# A nanobody on the strands and loops of FeoA

The nanobody covered a patch of strands on the iron transport protein FeoA from Gammaproteobacteria, together with a loop near the target's N-terminus and the tail at its C-terminus. Aliphatic side chains lay along the strands, and the loop carried charges of both signs.

Target sequence: MLILSDLRAGDIGRVCGYYTGNIFYRQKLLAMGLVPNTQFLVIRKAPLGDPIQIQVRNFYLILRKDEAMQLIIEQVFG

Starting nanobody (VHH): EVQLVESGGGLVQPGRSLTLSCAASGFTVSNSWMGWYRQAPGKQRELVAAIHKEITYYADSVKGRFTISRDNAKNSIYLQMNSLRPEDTALYYCARVDRLFTEGSDAVWGQGTQVTVSS

Structure prediction before any mutation:
């Protein structure tokens, strides 16, 4: 089981679900468009692992480490 | 053997358009990261645009002006370059890469096609 923070720049991920410890973060991630089955490209991660920039379709999202830890993902391979 | 052949470069005036083509052989473009890179004299080669399945990526300097596309039947990728600027002048390469944004990835490169934007 992977979380967004486990991916590196250049990896493709798919949203599988959310850790349930904070409903506010889950609602925030959903409002950002990170719903189940959404694919994304990791664009960059700052040196300390925060923030993380991803691309979803035609827009960028910036996530903090605490937000990124709430996303359960799978890595998409070719 | 794996090969990439670019074409479509040339000399154009600022504000005009060009379409670059890259024909691949020896592998299927639809299941790989395919990208367009460019290198201007004295500069490092930079990623311009890339495509893998339904995902596309563009460098900030070309976003909104360039469009990458793929034709699976012709096993080819294309770069539509609109609103060209002198700063777009470079040797443009087609590449298959295993991962974007990595310096040491195993990549297959074409020989490049020159784009020169000048009045």
């Amino acid at each position: 089981m992977l979380i967004l923070s486990d991916l590196r720049a250049g990896d493709i991920g798919r949203v599988c679900g959310y850790y349930t410890g904070n409903i506010f973060y889950r609602q925030k991630l959903l409002a950002m468009g990170l719903v189940p089955n959404t694919q994304f490209l990791v664009i960059r991660k700052a040196p300390l692992g925060d923030p993380i920039q991803i691309q979803v379709r035609n827009f960028y999202l910036i996530l903090r480490k605490d937000e990124a830890m709430q996303l359960i993902i799978e890595q998409v391979f070719g | 053997e794996v090969q990439l052949v670019e074409s479509g470069g040339g000399l154009v005036q600022p504000g005009r358009s060009l379409t670059l083509s890259c024909a691949a052989s020896g592998f299927t473009v639809s299941n790989s990261w395919m990208g367009w890179y460019r290198q201007a004299p004295g500069k490092q080669r930079e990623l311009v645009a890339a495509i893998h399945k339904e995902i596309t990526y563009y460098a900030d300097s070309v976003k909104g002006r360039f469009t990458i596309s793929r034709d699976n039947a012709k096993n080819s990728i294309y770069l539509q370059m609109n609103s060209l600027r002198p700063e777009d002048t470079a040797l443009y390469y087609c590449a298959r890469v295993d991962r974007l944004f990595t310096e040491g990835s195993d990549a297959v490169w074409g020989q490049g096609t020159q784009v020169t934007v000048s009045s």

Residues are numbered sequentially along each chain, not by an antibody scheme. The target's loop and the start of the next strand ran from R8 to D11, its aliphatic patch comprised I12, L41 and I43, and its tail ended in F77 and G78.

All structures and binding outcomes here were computed, and none was measured. Each variant was built on the best design so far, called the baseline, and ranked against it.

## CDR3 and CDR1 around the target's N-terminal loop

The swap D98R reversed the charge of a CDR3 residue that had no stable contact with the target. The prediction was that adding it should leave binding about the same, so it was not kept. R98 also stayed clear of the target, which may explain the indifference. Elsewhere, the hydrogen bond from binder K53 to the backbone of target G78 disappeared.

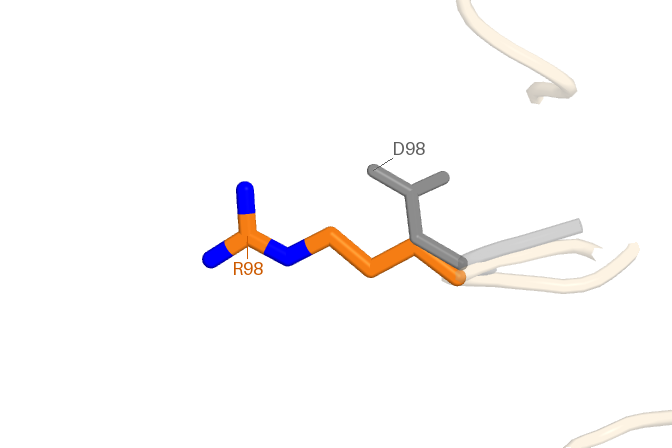
D98R, with the old side chain gray and the new one orange; target residues, blue in the close-ups, are too distant to appear here. In every panel, a dashed line is a polar contact in that particular model; the text follows the consensus of the predictions, so the two can differ.

W33F shrank the CDR1 tryptophan that rested against target I12 and L41. This variant showed far poorer predicted binding, and its position on the target was uncertain. In these surroundings, a phenyl ring probably could not reproduce the fit of the indole.

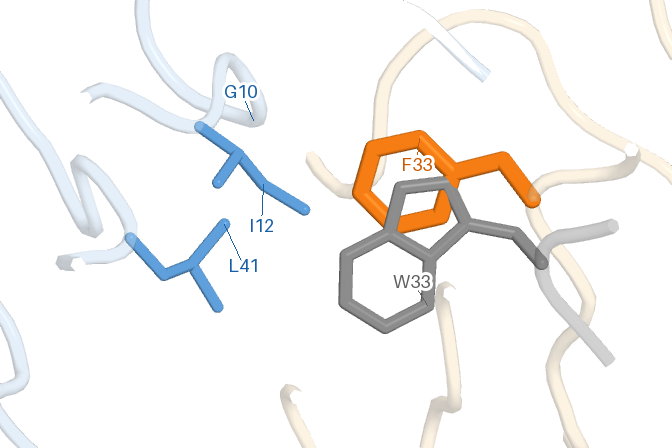
W33F beside target G10, I12 and L41.

R99N replaced a CDR3 arginine that lay against target G10 and formed a salt bridge with D11, close to the like charge of R8. The target was predicted to find this binder a looser partner. No reliable arrangement emerged, but a neutral asparagine cannot form a salt bridge, which was the likely cost.

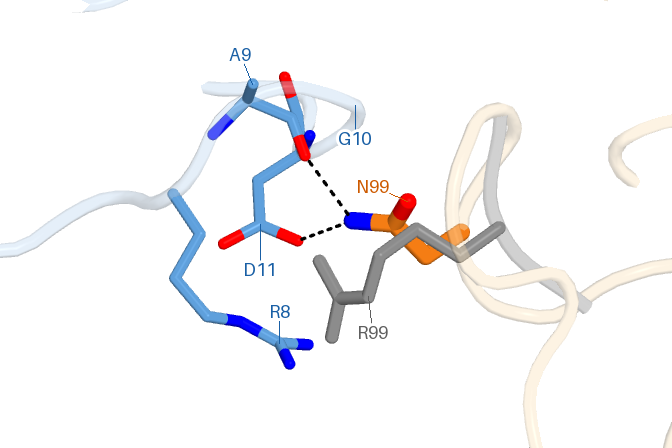
R99N with target R8, A9, G10 and D11.

L100H put a polar ring in place of a CDR3 leucine that only grazed target A9, G10 and L41. Adding it was expected to make binding far weaker. The variant could not be placed with confidence. Although its contacts were light, leucine may have occupied a space ill suited to a flat ring.

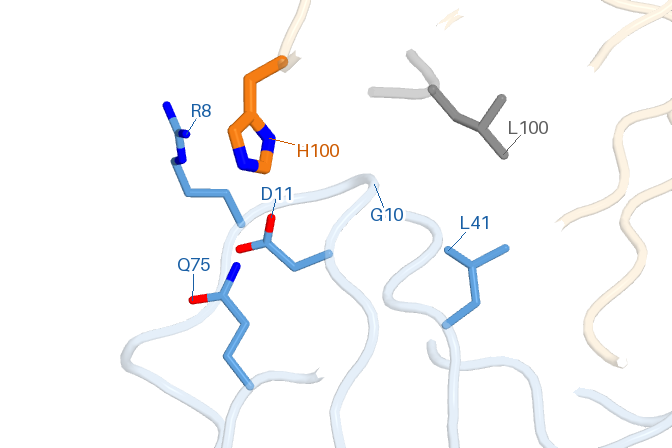
L100H overlaid on the baseline pose, with target R8, G10, D11, L41 and Q75.

N31S/E103R shortened a CDR1 residue that brushed target G78 and reversed a CDR3 charge that had no lasting target contact. The variant showed much poorer computed binding and no dependable binding geometry. The old contacts did not explain this, and neither swap was tested alone.

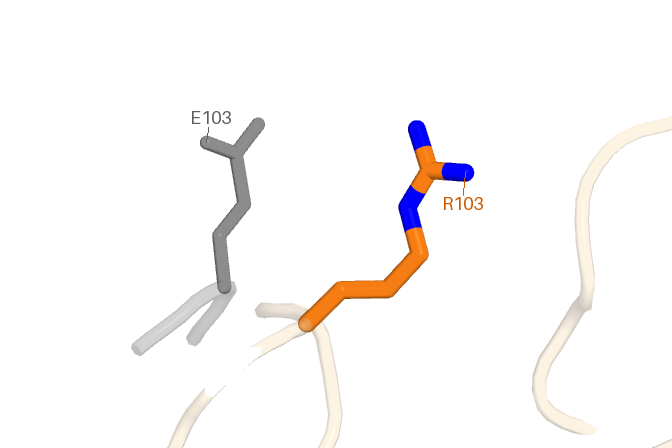
E103R overlaid on the baseline pose, with no target residue near enough to draw.

## CDR2 and CDR3 along the aliphatic patch

Y57F removed the hydroxyl from a CDR2 tyrosine that sat on target L41 and I43. With this swap engineered in, the nanobody was modelled as a looser partner, and its placement was unresolved. The hydroxyl may have helped by keeping the ring's edge polar, but it had no identified hydrogen bond to the target to account for the loss.

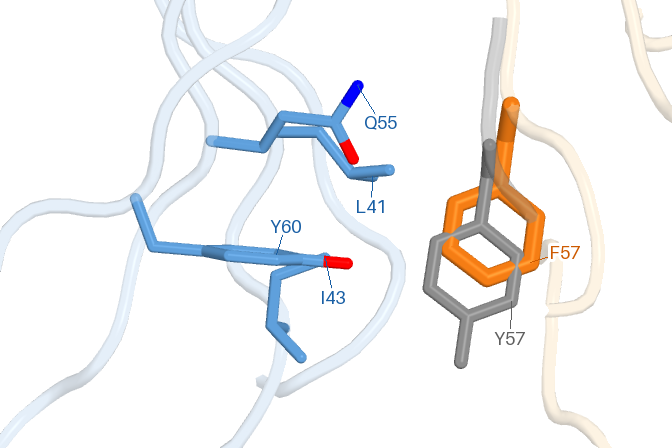
Y57F among target L41, I43, Q55 and Y60.

L100F gave a larger, still nonpolar side chain to the position that skimmed target A9, G10 and L41. Adding it was predicted to weaken binding greatly, and no trustworthy complex resulted. Since histidine had fared similarly, ring shape or bulk seemed a likelier problem than polarity.

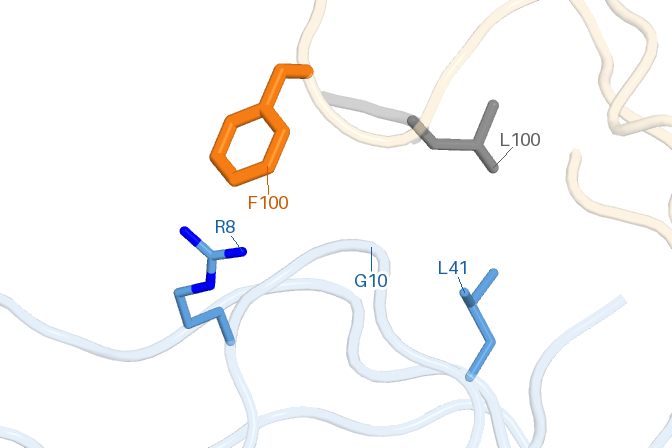
L100F superimposed on the baseline pose, near target R8, G10 and L41.

D98R/E103A removed two acidic side chains from CDR3, neither in steady contact with the target. This variant showed poorer predicted binding, with its contacts left uncertain. D98R alone had been neutral, so suspicion fell on E103A or the combination. Binder E103 might have supported the loop's shape or charge balance, which would also fit the N31S/E103R result.

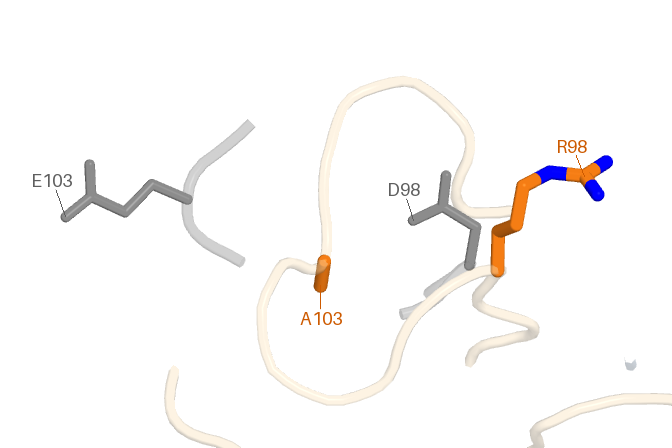
D98R/E103A, with no target residue within drawing distance.

R99Y put an aromatic ring in place of the arginine that covered target G10 and paired with D11. The target was expected to find this a far looser partner. The complex was poorly defined. Like asparagine, tyrosine offered D11 no positive charge, and its rigid ring may also have fitted the loop badly.

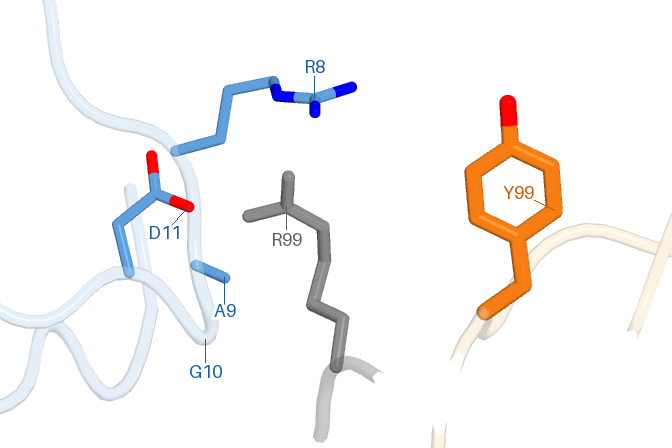
R99Y laid over the baseline pose, with target R8, A9, G10 and D11.

T56S/F101Y altered CDR2 T56, whose backbone hydrogen-bonded to target Q55, and CDR3 F101, which lay against target A9, G10 and I43. Adding the pair was computed to make binding far weaker. The new contacts could not be established. A hydroxyl on residue 101 might have been costly to bury, or serine might have loosened the backbone at 56, but the effects could not be separated.

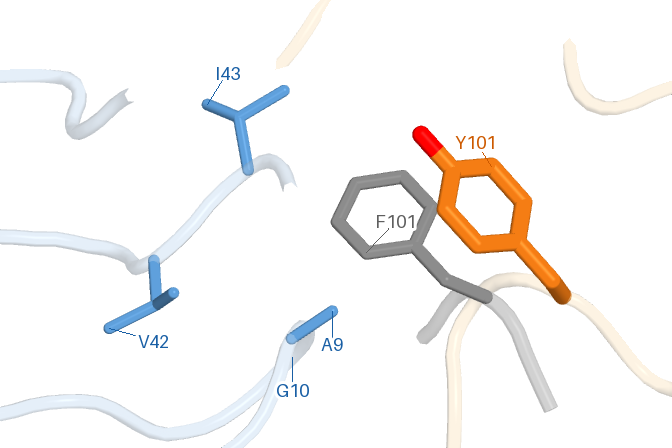
F101Y overlaid on the baseline pose, with target A9, G10, V42 and I43.

Y58A stripped the ring from a CDR2 tyrosine in only glancing contact with target Y60. The variant showed far poorer modelled binding and had no well-defined place on the target. So light a contact hardly explained the loss, and the ring may instead have braced the nanobody's own structure.

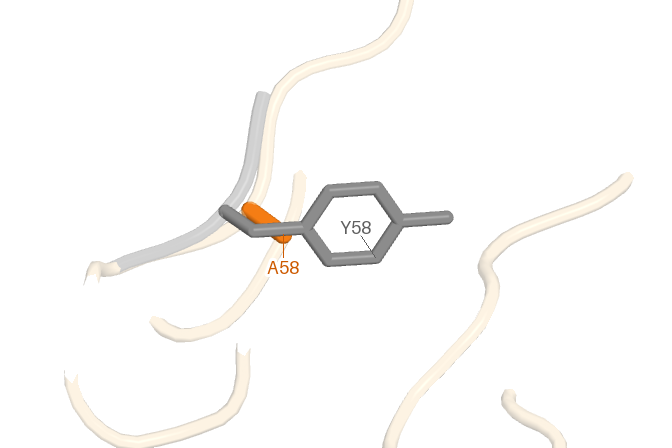
Y58A, with no target residue close enough to show.

L100Y exchanged the leucine at the edge of target A9, G10 and L41 for tyrosine. The target was predicted to find the result a much looser partner, and the starting design remained the baseline. Again the geometry was unreliable. Three rings of differing polarity had now fared alike, suggesting that the space suited leucine's branched aliphatic shape.

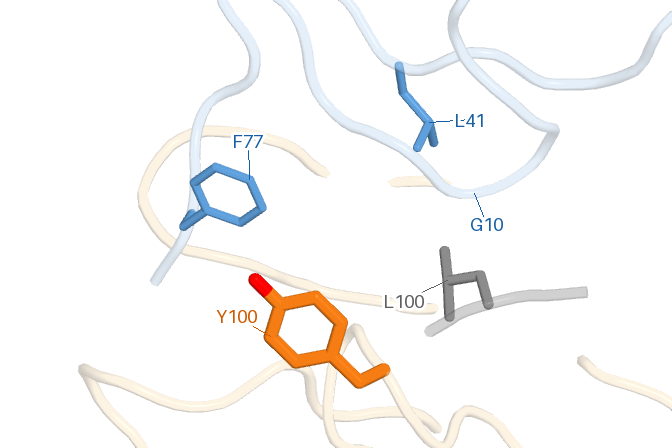
L100Y superimposed on the baseline pose, near target G10, L41 and F77.

## The target's C-terminal tail and the charge at D11

K53G/D98R combined the charge reversal at noncontacting position 98 with removal of a CDR2 lysine that leaned on target G78 and hydrogen-bonded to its backbone. The prediction was that adding both should make binding tighter, and the pair entered the baseline. Neither new residue held a steady target contact, so direct contacts did not explain the gain. Because D98R alone had changed little, K53G was the likelier cause, perhaps through a more relaxed CDR2 turn, though a joint effect remained possible.

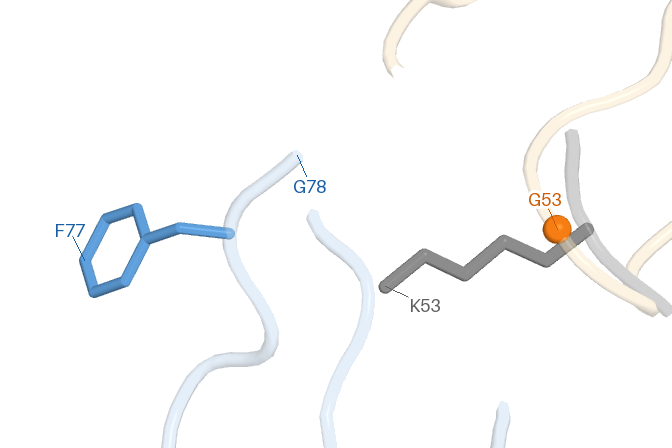
K53G next to target F77 and G78.

R99L put a nonpolar side chain where arginine met target G10 and D11. This variant showed far poorer predicted binding than the new baseline and could not be positioned reliably. Hydrophobic contact apparently did not substitute for arginine's reach and charge.

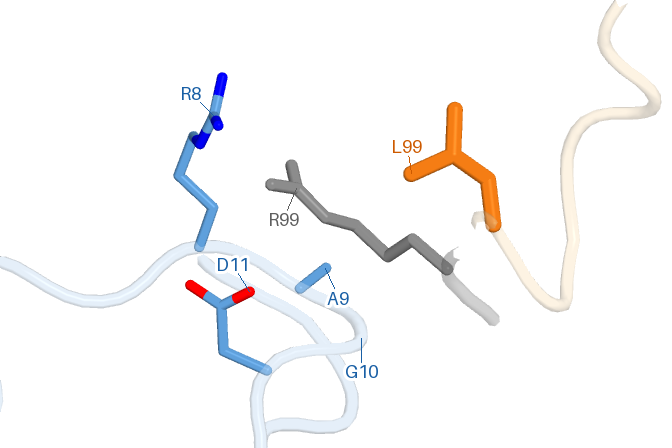
R99L laid over the baseline pose, with target R8, A9, G10 and D11.

H52G removed the CDR2 histidine ring that pressed on target I12 and G78. The target was expected to find this binder a tighter partner, and the swap was carried forward. G52 only grazed target I12, Q39 and F77, but other residues gained contacts. Binder E54 now lay against target Q39 and hydrogen-bonded to it through its own backbone, while binder W33 bonded to the backbone of target G10. Removing the ring probably let CDR2 settle closer to the strands.

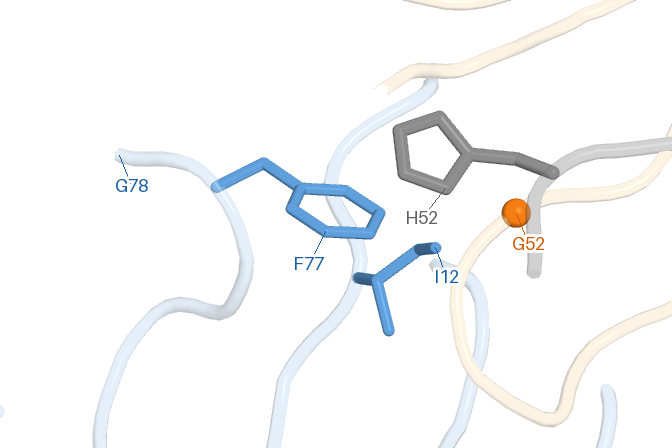
H52G with target I12, F77 and G78.

## CDR1 and its neighbors over target G10 and I12

W33Y/G53I changed the tryptophan that touched target I12 and L41 and bonded to the G10 backbone, along with a glycine that now brushed target I12, Q39 and F77. Adding these swaps was predicted to make binding far weaker. Y33 lay against target I12, V76, F77 and G78 and hydrogen-bonded to Q39, I53 just reached Q39, and binder R98 met target F77. Meanwhile, binder E54 lost its backbone bond to target Q39, I55 its packing against I12, and L100 its packing against G10. The binder seemed to have traded central contacts for ones on the tail, though neither swap could be blamed alone.

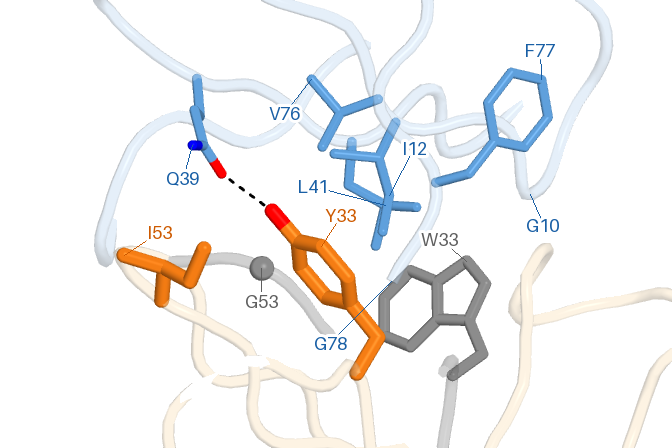
W33Y/G53I with target G10, I12, Q39, L41 and V76 through G78.

R99Y was then made in the current baseline, where arginine stretched along target A9, G10 and D11, near R8, and kept its salt bridge. The variant showed much poorer computed binding, with no credible placement. The changes in CDR2 had apparently not relieved the need for a partner to target D11.

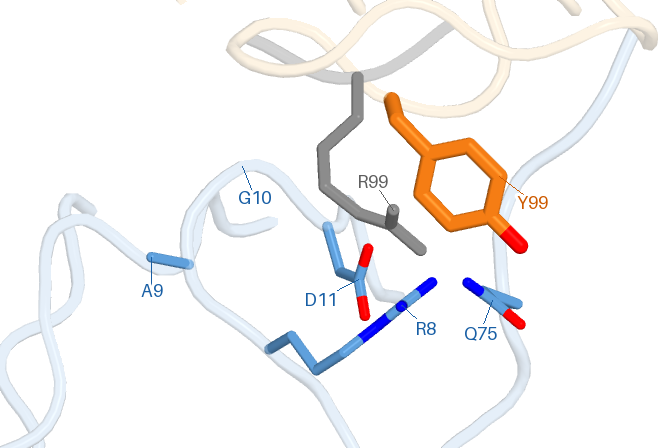
R99Y beside target R8, A9, G10, D11 and Q75.

W33L put a smaller, aliphatic side chain in place of the indole that covered target I12 and L41 and bonded to the G10 backbone. The target was predicted to find this a tighter partner, and it became the baseline. L33 gave up those contacts and rested against target F77. Leucine may have fitted beside the tail while CDR2 covered the aliphatic patch. Smaller size alone was not a sufficient explanation, given the phenylalanine and tyrosine variants, although both had different CDR2 sequences.

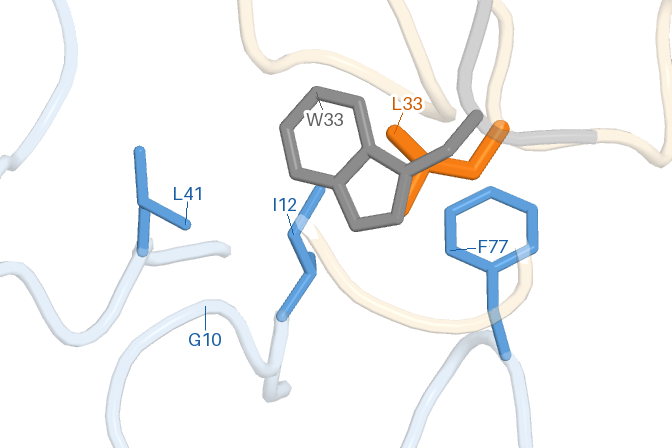
W33L among target G10, I12, L41 and F77.

## The interface as a whole

The top-ranked design carried W33L/H52G/K53G/D98R. Its predicted binding was far better than that of the start, and its interface was modelled with confidence.

Sequence of this design: EVQLVESGGGLVQPGRSLTLSCAASGFTVSNSLMGWYRQAPGKQRELVAAIGGEITYYADSVKGRFTISRDNAKNSIYLQMNSLRPEDTALYYCARVRRLFTEGSDAVWGQGTQVTVSS

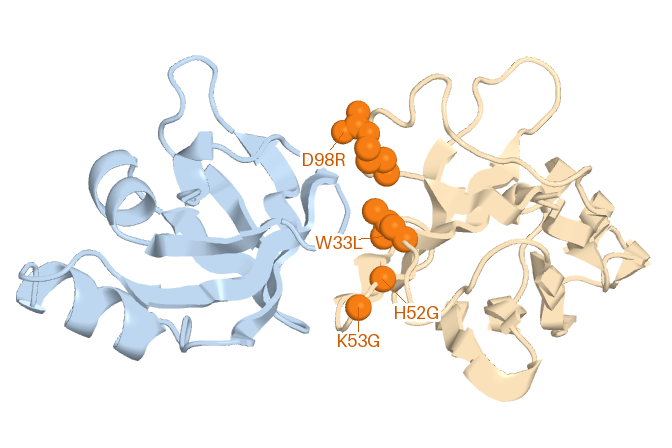
The whole complex, with the target pale blue, the binder pale orange and the side chains that differ from the start as orange spheres.

The predictions favored a binder that held the target's N-terminal loop with three consecutive CDR3 residues. Position 99 called for arginine, long and positive enough to pair with target D11 despite the nearby R8. Position 100 called for leucine, which lay against target G10 and L41 and made a backbone-to-backbone hydrogen bond with G10. F101 supplied a nonpolar ring over target A9, G10 and I43, though it was never varied alone.

On the strands, the favored design had glycines at binder positions 52 and 53, which probably let the following residues lie close. Binder E54 and T56 made backbone hydrogen bonds to target Q39 and Q55, respectively. Aliphatic I55 covered target I12, Q39, F40 and L41, aromatic Y57 covered target L41 and I43, and framework K63 hydrogen-bonded to target Y60. With that CDR2, leucine was preferred at binder position 33, against target F77, while position 98 appeared to tolerate either charge.

The predictions argued against uncharged residues at binder position 99, rings at 100, and trimming Y57 or Y58. Less directly, they argued against replacing E103 or putting phenylalanine or tyrosine at 33. The extent of a contact was a poor guide to what could be changed: lightly touching L100 and Y58 were sensitive, whereas the well-engaged H52 was better removed.